# Fitting a nanobody to a mixed surface on a lectin domain

How does one binder satisfy greasy, polar and charged side chains that sit next to each other? That is the problem posed by this site on a C-type lectin domain-containing protein from Percomorphaceae fish. A helix presents aromatic and aliphatic groups, while neighbouring loops offer amides and charges that are costly to bury without partners.

Every structure and binding outcome here comes from computation, not measurement.

Target sequence: MDETLMVILLLSGFCTPCTPFRNDYLFINKNMTWDEAYQYCLMEQKELAQIQSLENNTSMLNTQTAGYTDKAWIGLFENASDWTWVDGETATYFEWGNVQPDNIDTDEYCVTIDNDGRWGFANCSLKKPFVCQDDVDLEKLHEGEGEMTWNDAKTSCTESGWLLATIPDSKVNSDVQSKVNQTEIWIGLSRPKLWHWSEAGENNFTNWQEGQPDNSNGEDSCAAVVLKDGTWTDEPCNATYPFFCYGDRSGMCGIVSLRKAWKVY

Starting nanobody: QVQLVESGGGLVQPGGSLRLSCVDSRSTVSLYANNWYRQAPGKERELVAALRKSGRSAYADSVKGRFTISRDNAKNTVYLQMRDLKPEDTAVYYCNLRDILTGEDSPWGQGTQVTVSS

Predicted complex (target, then binder):
Amino acid sequence: MDETLMVILLLSGFCTPCTPFRNDYLFINKNMTWDEAYQYCLMEQKELAQIQSLENNTSMLNTQTAGYTDKAWIGLFENASDWTWVDGETATYFEWGNVQPDNIDTDEYCVTIDNDGRWGFANCSLKKPFVCQDDVDLEKLHEGEGEMTWNDAKTSCTESGWLLATIPDSKVNSDVQSKVNQTEIWIGLSRPKLWHWSEAGENNFTNWQEGQPDNSNGEDSCAAVVLKDGTWTDEPCNATYPFFCYGDRSGMCGIVSLRKAWKVY
Amino acid sequence: QVQLVESGGGLVQPGGSLRLSCVDSRSTVSLYANNWYRQAPGKERELVAALRKSGRSAYADSVKGRFTISRDNAKNTVYLQMRDLKPEDTAVYYCNLRDILTGEDSPWGQGTQVTVSS
């Protein structure tokens, strides 16, 4: 095998600089909805872009985009969570009134109780009376001062060393009901929309543009990166944008190139 | 060590249905991407269906609307439901498990033959 021929093949730049088995971002210049982009990446044995750090975000921005600088989908989306009490427990006991949870607007995900002991839904930004519950003795109830949004009521209770009312069974429901003087008050149950990465796991990194996400309506939202500055915005999932896939580099570029060079020898 | 066994193939008339199974003896299928591939004689192996840990799925254009990938976590089994089968679906079908982040694939099994002919 001629060493000169080997050097010529290596100098021709057949696979430089290839880093086998490294995860990379790939820009796909096709305008797709978020779900279509997600399916595209899956069929390429990749994932819609997963971003776990500022270093990941910078690596994505360094991807060749042929001068595109506007919005592109990443693998972050907003979806409704399970019904969850303020103590973190998933709810298993319910006293829904006339409206069932499947029939509510997506912005009415906080829960009230009325003077009949029935549970209703409301937008969490509305100001309503509330009751706090002692975090040791669930039967000991403390009337909240004034009317507050659901989150402010939650905070008011925790600042007093209590919890916004948590109702695990019918006995506690009757106790909380006995404190209702108005048509409805806040209880400590909600199902907020939460942002999730499309690959399940623990990833808390965010790079939202200032003022984002802006809770822009009752529709599910998806995240896009603005390539000009690398910050993220929430967008309607049915909008169409280019996107990034993330995953293992395809092919055995370095290994295949070395084998070809040896065989030419 | 992952040991995947494919089954459920056979001879079927055009327009017929089959349900393929992929049983995993060692790995929990819900922890990985679940894939079905096929390989027709003289052709390269191609991905026909993918299922992620989240339960989201994707399909090759040639099978979209006719094939459905699913899994049963209790039985630790991945399925491919094939409907409206066509002669061009004739192939050996393989399942695998893939770790998307590391790029590692399970070893290929023997596969299961699907033959669509009148």

Residues are numbered sequentially along each chain, not by an antibody scheme. Each variant makes one substitution in the running best, initially the starting nanobody.

## CDR1 and CDR2

Q: Is the A33L variant, in CDR1, predicted to be a stronger or weaker binder than the running best?

A: Much weaker. Binder A33 has no steady target contact, and with leucine the model cannot place the nanobody confidently. The larger side chain may lack room in these surroundings.

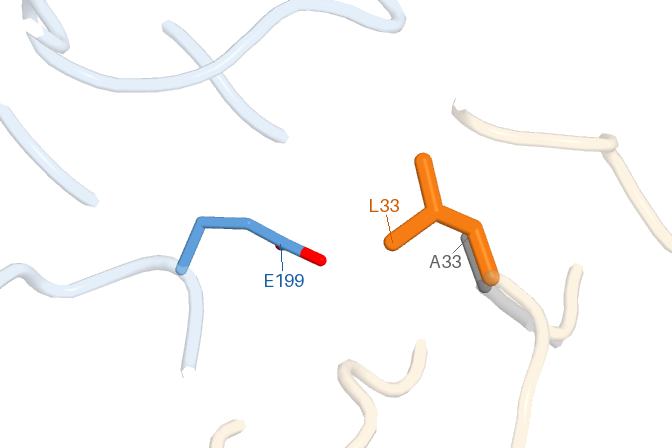
A33L on the earlier pose near target E199, with the old side chain gray, the new one orange and target residues blue. These views use one predicted model apiece and draw its polar contacts as dashes; the text follows the consensus of the predictions, so the two can differ.

Q: Would Y59W, in CDR2, be worth keeping for predicted binding?

A: No, binding declines. Binder Y59 only grazes target M43, and tryptophan leaves the pose uncertain. Its wider ring may fit poorly at this edge.

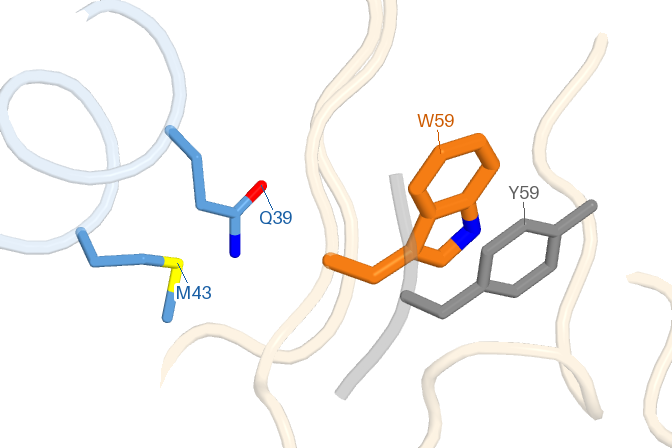
Y59W with target Q39 and M43.

## CDR3 near target D248

Q: Relative to the running best, is T102S modelled as tighter or looser?

A: Looser. Binder T102 brushes target D248, while the serine variant finds no reliable placement. Threonine's branching may help shape the loop, since so faint a contact explains little.

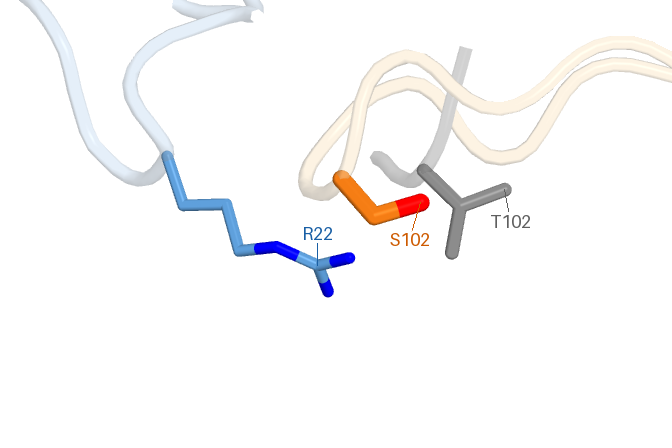
T102S with target R22.

Q: Is G103D expected to bind more strongly or more weakly?

A: Far more weakly. Binder G103 also lies lightly against target D248, and aspartate gives no trustworthy pose. Neighbouring acids could repel, but adding any side chain may deny the loop the space or backbone angles that glycine allows.

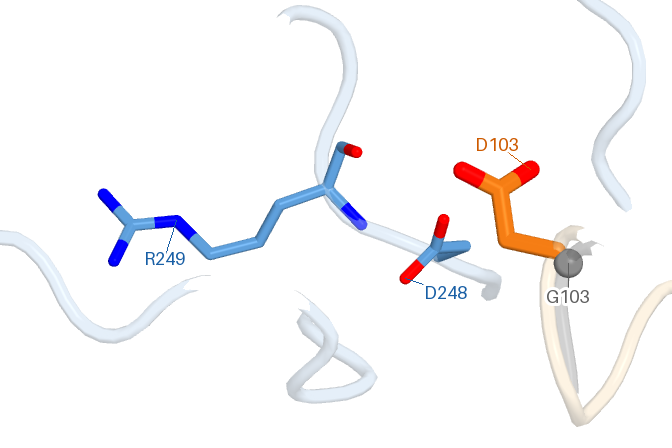
G103D on the earlier pose, with target D248 and R249.

## CDR1

Q: If T28I were adopted, would predicted binding benefit?

A: Yes, it improves. Neither threonine nor isoleucine at binder position 28 touches the target steadily, so contacts do not explain the gain. T28I joins the running best.

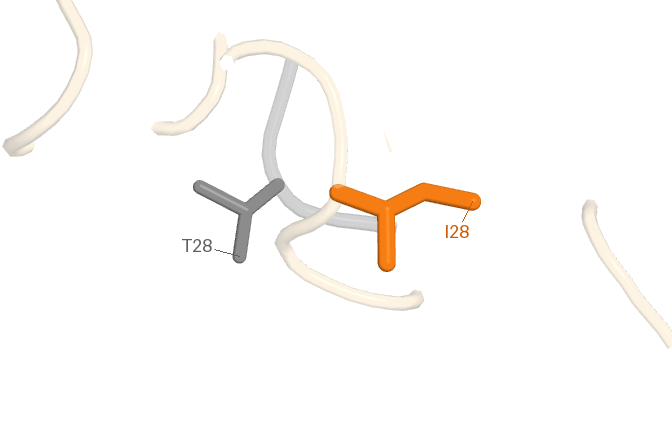
T28I, with no target residue close enough to draw.

Q: With I28 in place, is A33L predicted to be tighter or looser?

A: Much looser. Binder A33 still lacks a steady partner, and leucine again leaves the complex unresolved. Whatever hinders it apparently survives the change at position 28.

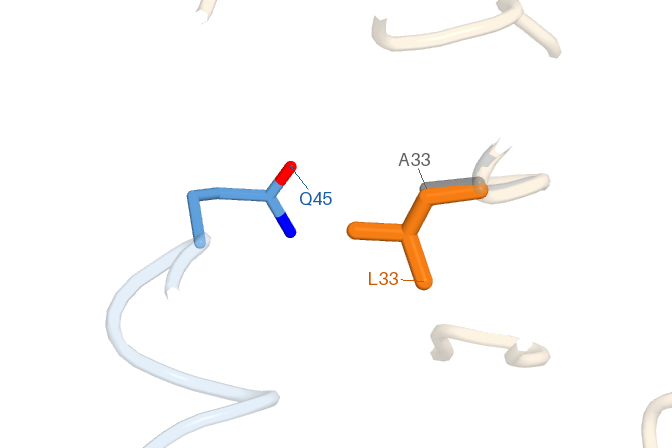
A33L on the earlier pose, with target Q45.

## CDR2 between the helix and the loops

Q: Is R52S a stronger or weaker binder in the model?

A: Stronger. Binder R52 hydrogen-bonds to the backbone of target L42 and K46 and rests against L42 and E199. Serine keeps the L42 contact and instead hydrogen-bonds to target Y38 and E199.

Its neighbours gain too: binder A50 meets target L42, binder K53 forms a salt bridge with target E47, and binder S54 makes a backbone hydrogen bond to target E199. Removing the long arginine plausibly lets the whole loop settle closer. R52S is carried forward.

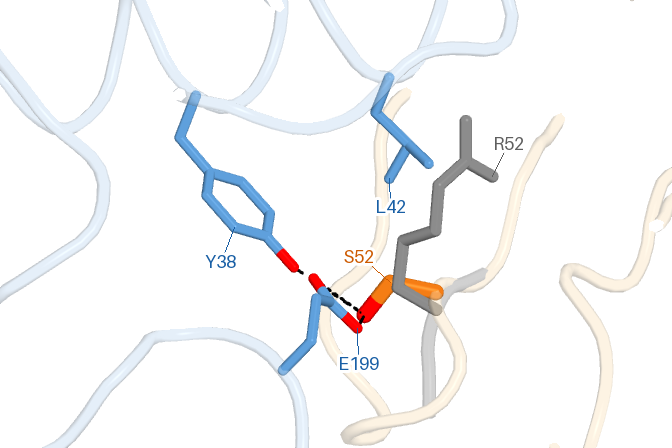
R52S, with the old binder laid onto the new pose beside target Y38, L42 and E199.

## The far end of CDR3

Q: Would S106G be worth adopting for predicted binding?

A: No, binding falls sharply. Binder S106 sits against target W262, and the glycine variant has no dependable pose. Glycine removes the side chain and may also make the loop too flexible.

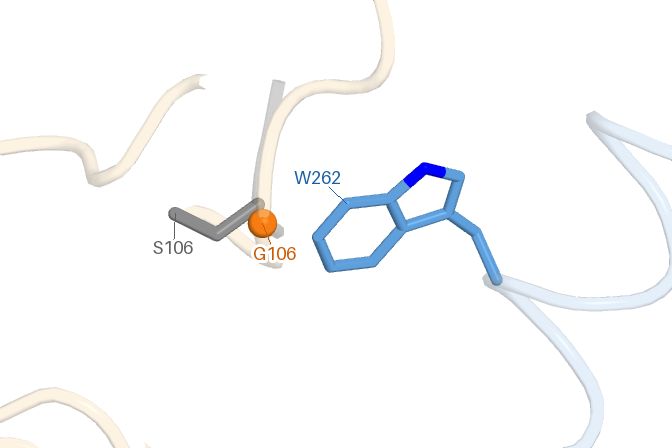
S106G on the earlier pose, with target W262.

## CDR2 at the acidic loops

Q: Is K53R expected to be tighter or looser than the running best?

A: Neither; predicted affinity is about the same. Both side chains at binder position 53 form a salt bridge with target E47, and the backbone hydrogen bond to target E199 persists, although binder I100 loses contact with target Q45. Either positive group seems to serve. K53 stays.

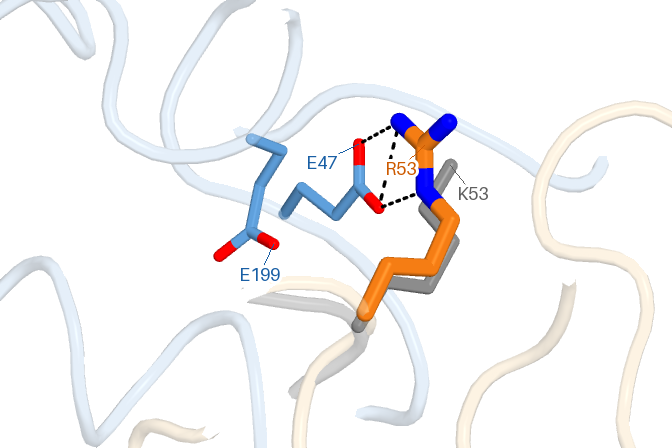
K53R with target E47 and E199.

## CDR3 near target Q45

Q: Is D105L predicted to strengthen or weaken binding?

A: It weakens it greatly. Binder D105 only skims target Q45 and W262, yet with leucine no convincing pose emerges. The aspartate may matter more for the loop's shape or its exposure to water than for direct contact.

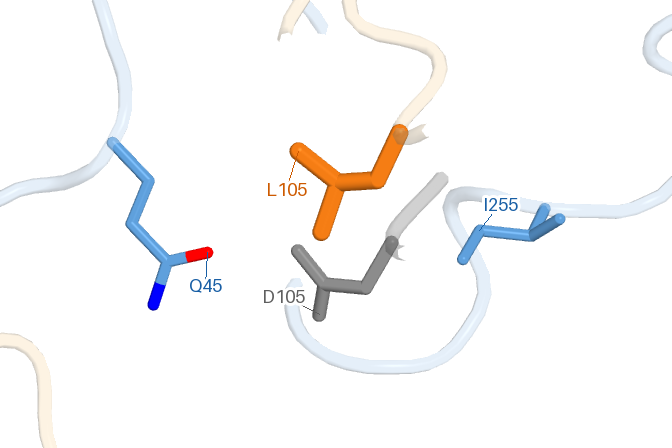
D105L with target Q45 and I255.

## CDR2 against the helix

Q: If A58P were adopted, would modelled binding gain?

A: No, it drops steeply. Binder A58 nestles against target Q39, L42 and M43, whereas the proline variant cannot be placed with confidence. Proline lacks a backbone NH and restricts the chain, so it may distort this close-fitting segment.

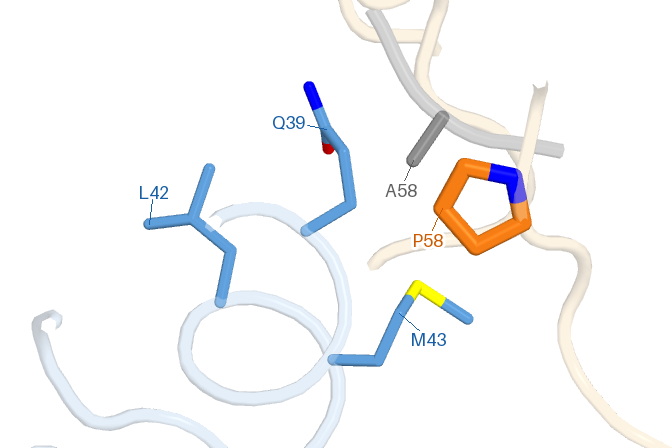
A58P with target Q39, L42 and M43.

## The CDR3 glycine

Q: Is G103S predicted to be a tighter or looser binder?

A: Far looser. The glancing contact between binder G103 and target D248 gives way to an uncertain pose. Small, neutral serine fares badly just as aspartate does, which suggests a need for glycine itself rather than simple charge repulsion.

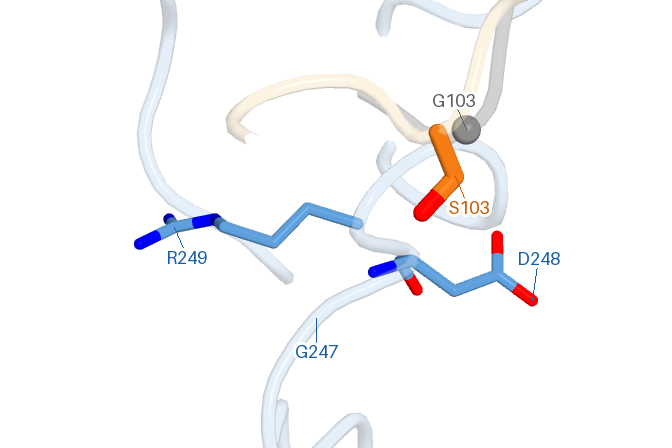
G103S on the earlier pose, with target G247, D248 and R249.

## CDR2 at the aromatic patch

Q: Does the model make R56V stronger or weaker than the running best?

A: Much weaker. Binder R56 lies against target Y38 and F77, and valine yields no secure placement. Arginine's long chain and flat, charged tip suit aromatic rings, and short, branched valine probably cannot reach them.

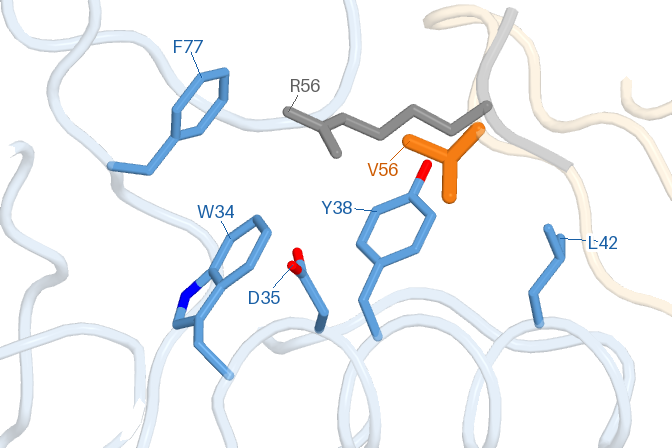
R56V on the earlier pose, with target W34, D35, Y38, L42 and F77.

## CDR1 facing the helix

Q: With I28 and S52 in place, would A33L be worth keeping for predicted binding?

A: Yes, binding improves. Where binder A33 has no steady contact, L33 packs against target L42 and Q45. Binder N35 gains a hydrogen bond to target Q45, while binder Y37 loses its own and binder I100 loses its contact with that residue.

Only R52S separates this background from the previous A33L attempt. Both positions can touch target L42, so shrinking residue 52 probably makes room for leucine. A substitution's value depends on its neighbours, and here A33L is retained.

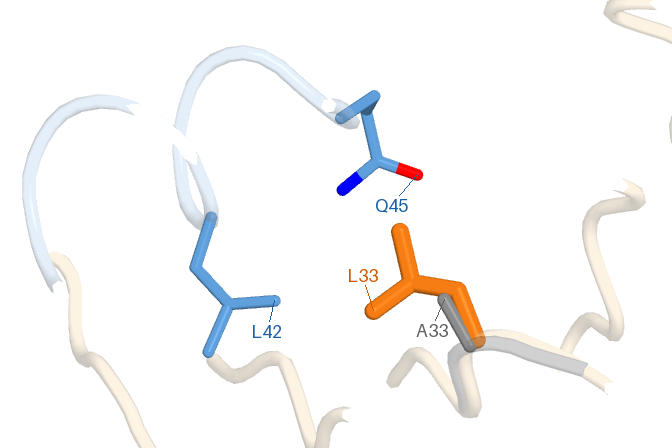
A33L with target L42 and Q45.

## The whole interface

The best design combines T28I, R52S and A33L. It is predicted to bind far better than the start, with a confidently modelled interface.

Final nanobody: QVQLVESGGGLVQPGGSLRLSCVDSRSIVSLYLNNWYRQAPGKERELVAALSKSGRSAYADSVKGRFTISRDNAKNTVYLQMRDLKPEDTAVYYCNLRDILTGEDSPWGQGTQVTVSS

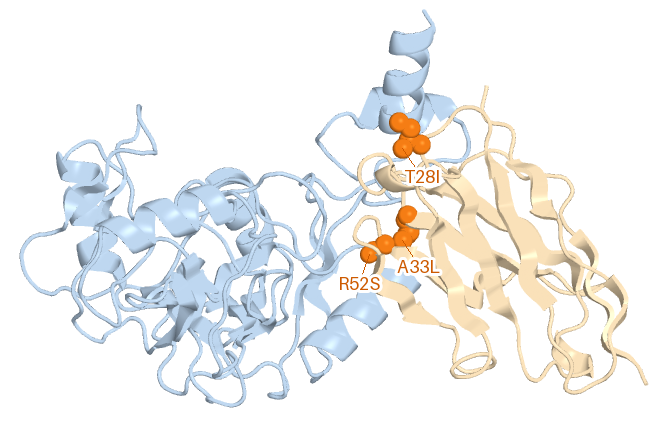
The final complex, with the target pale blue, the binder pale orange and side chains that differ from the start as orange spheres.

What, then, does this target want? The predictions favor close packing around target L42 and M43, supplied by binder L33, L47, A50 and A58. Position 52 suits a small polar side chain, and leucine at 33 helps only once serine is there. Binder S52 and S54 offer hydrogen bonds to target Y38, and binder N35 and R98 meet target Q45.

The target's acids favor positive partners: lysine or arginine at binder position 53 for E47, and binder R56, which in the final model pairs with D35 while lying against W34 and Y38. In CDR3, binder I100 packs against target K46 and E47 and bonds backbone to backbone with D248, while binder L101 covers target Y246. Isoleucine is favored at binder position 28 without an evident contact.

The predictions argue against leucine at 33 alongside arginine at 52, valine at 56, proline at 58 and tryptophan at 59. They also favor keeping binder T102, G103, D105 and S106, since even residues that make little contact may hold the loop in shape.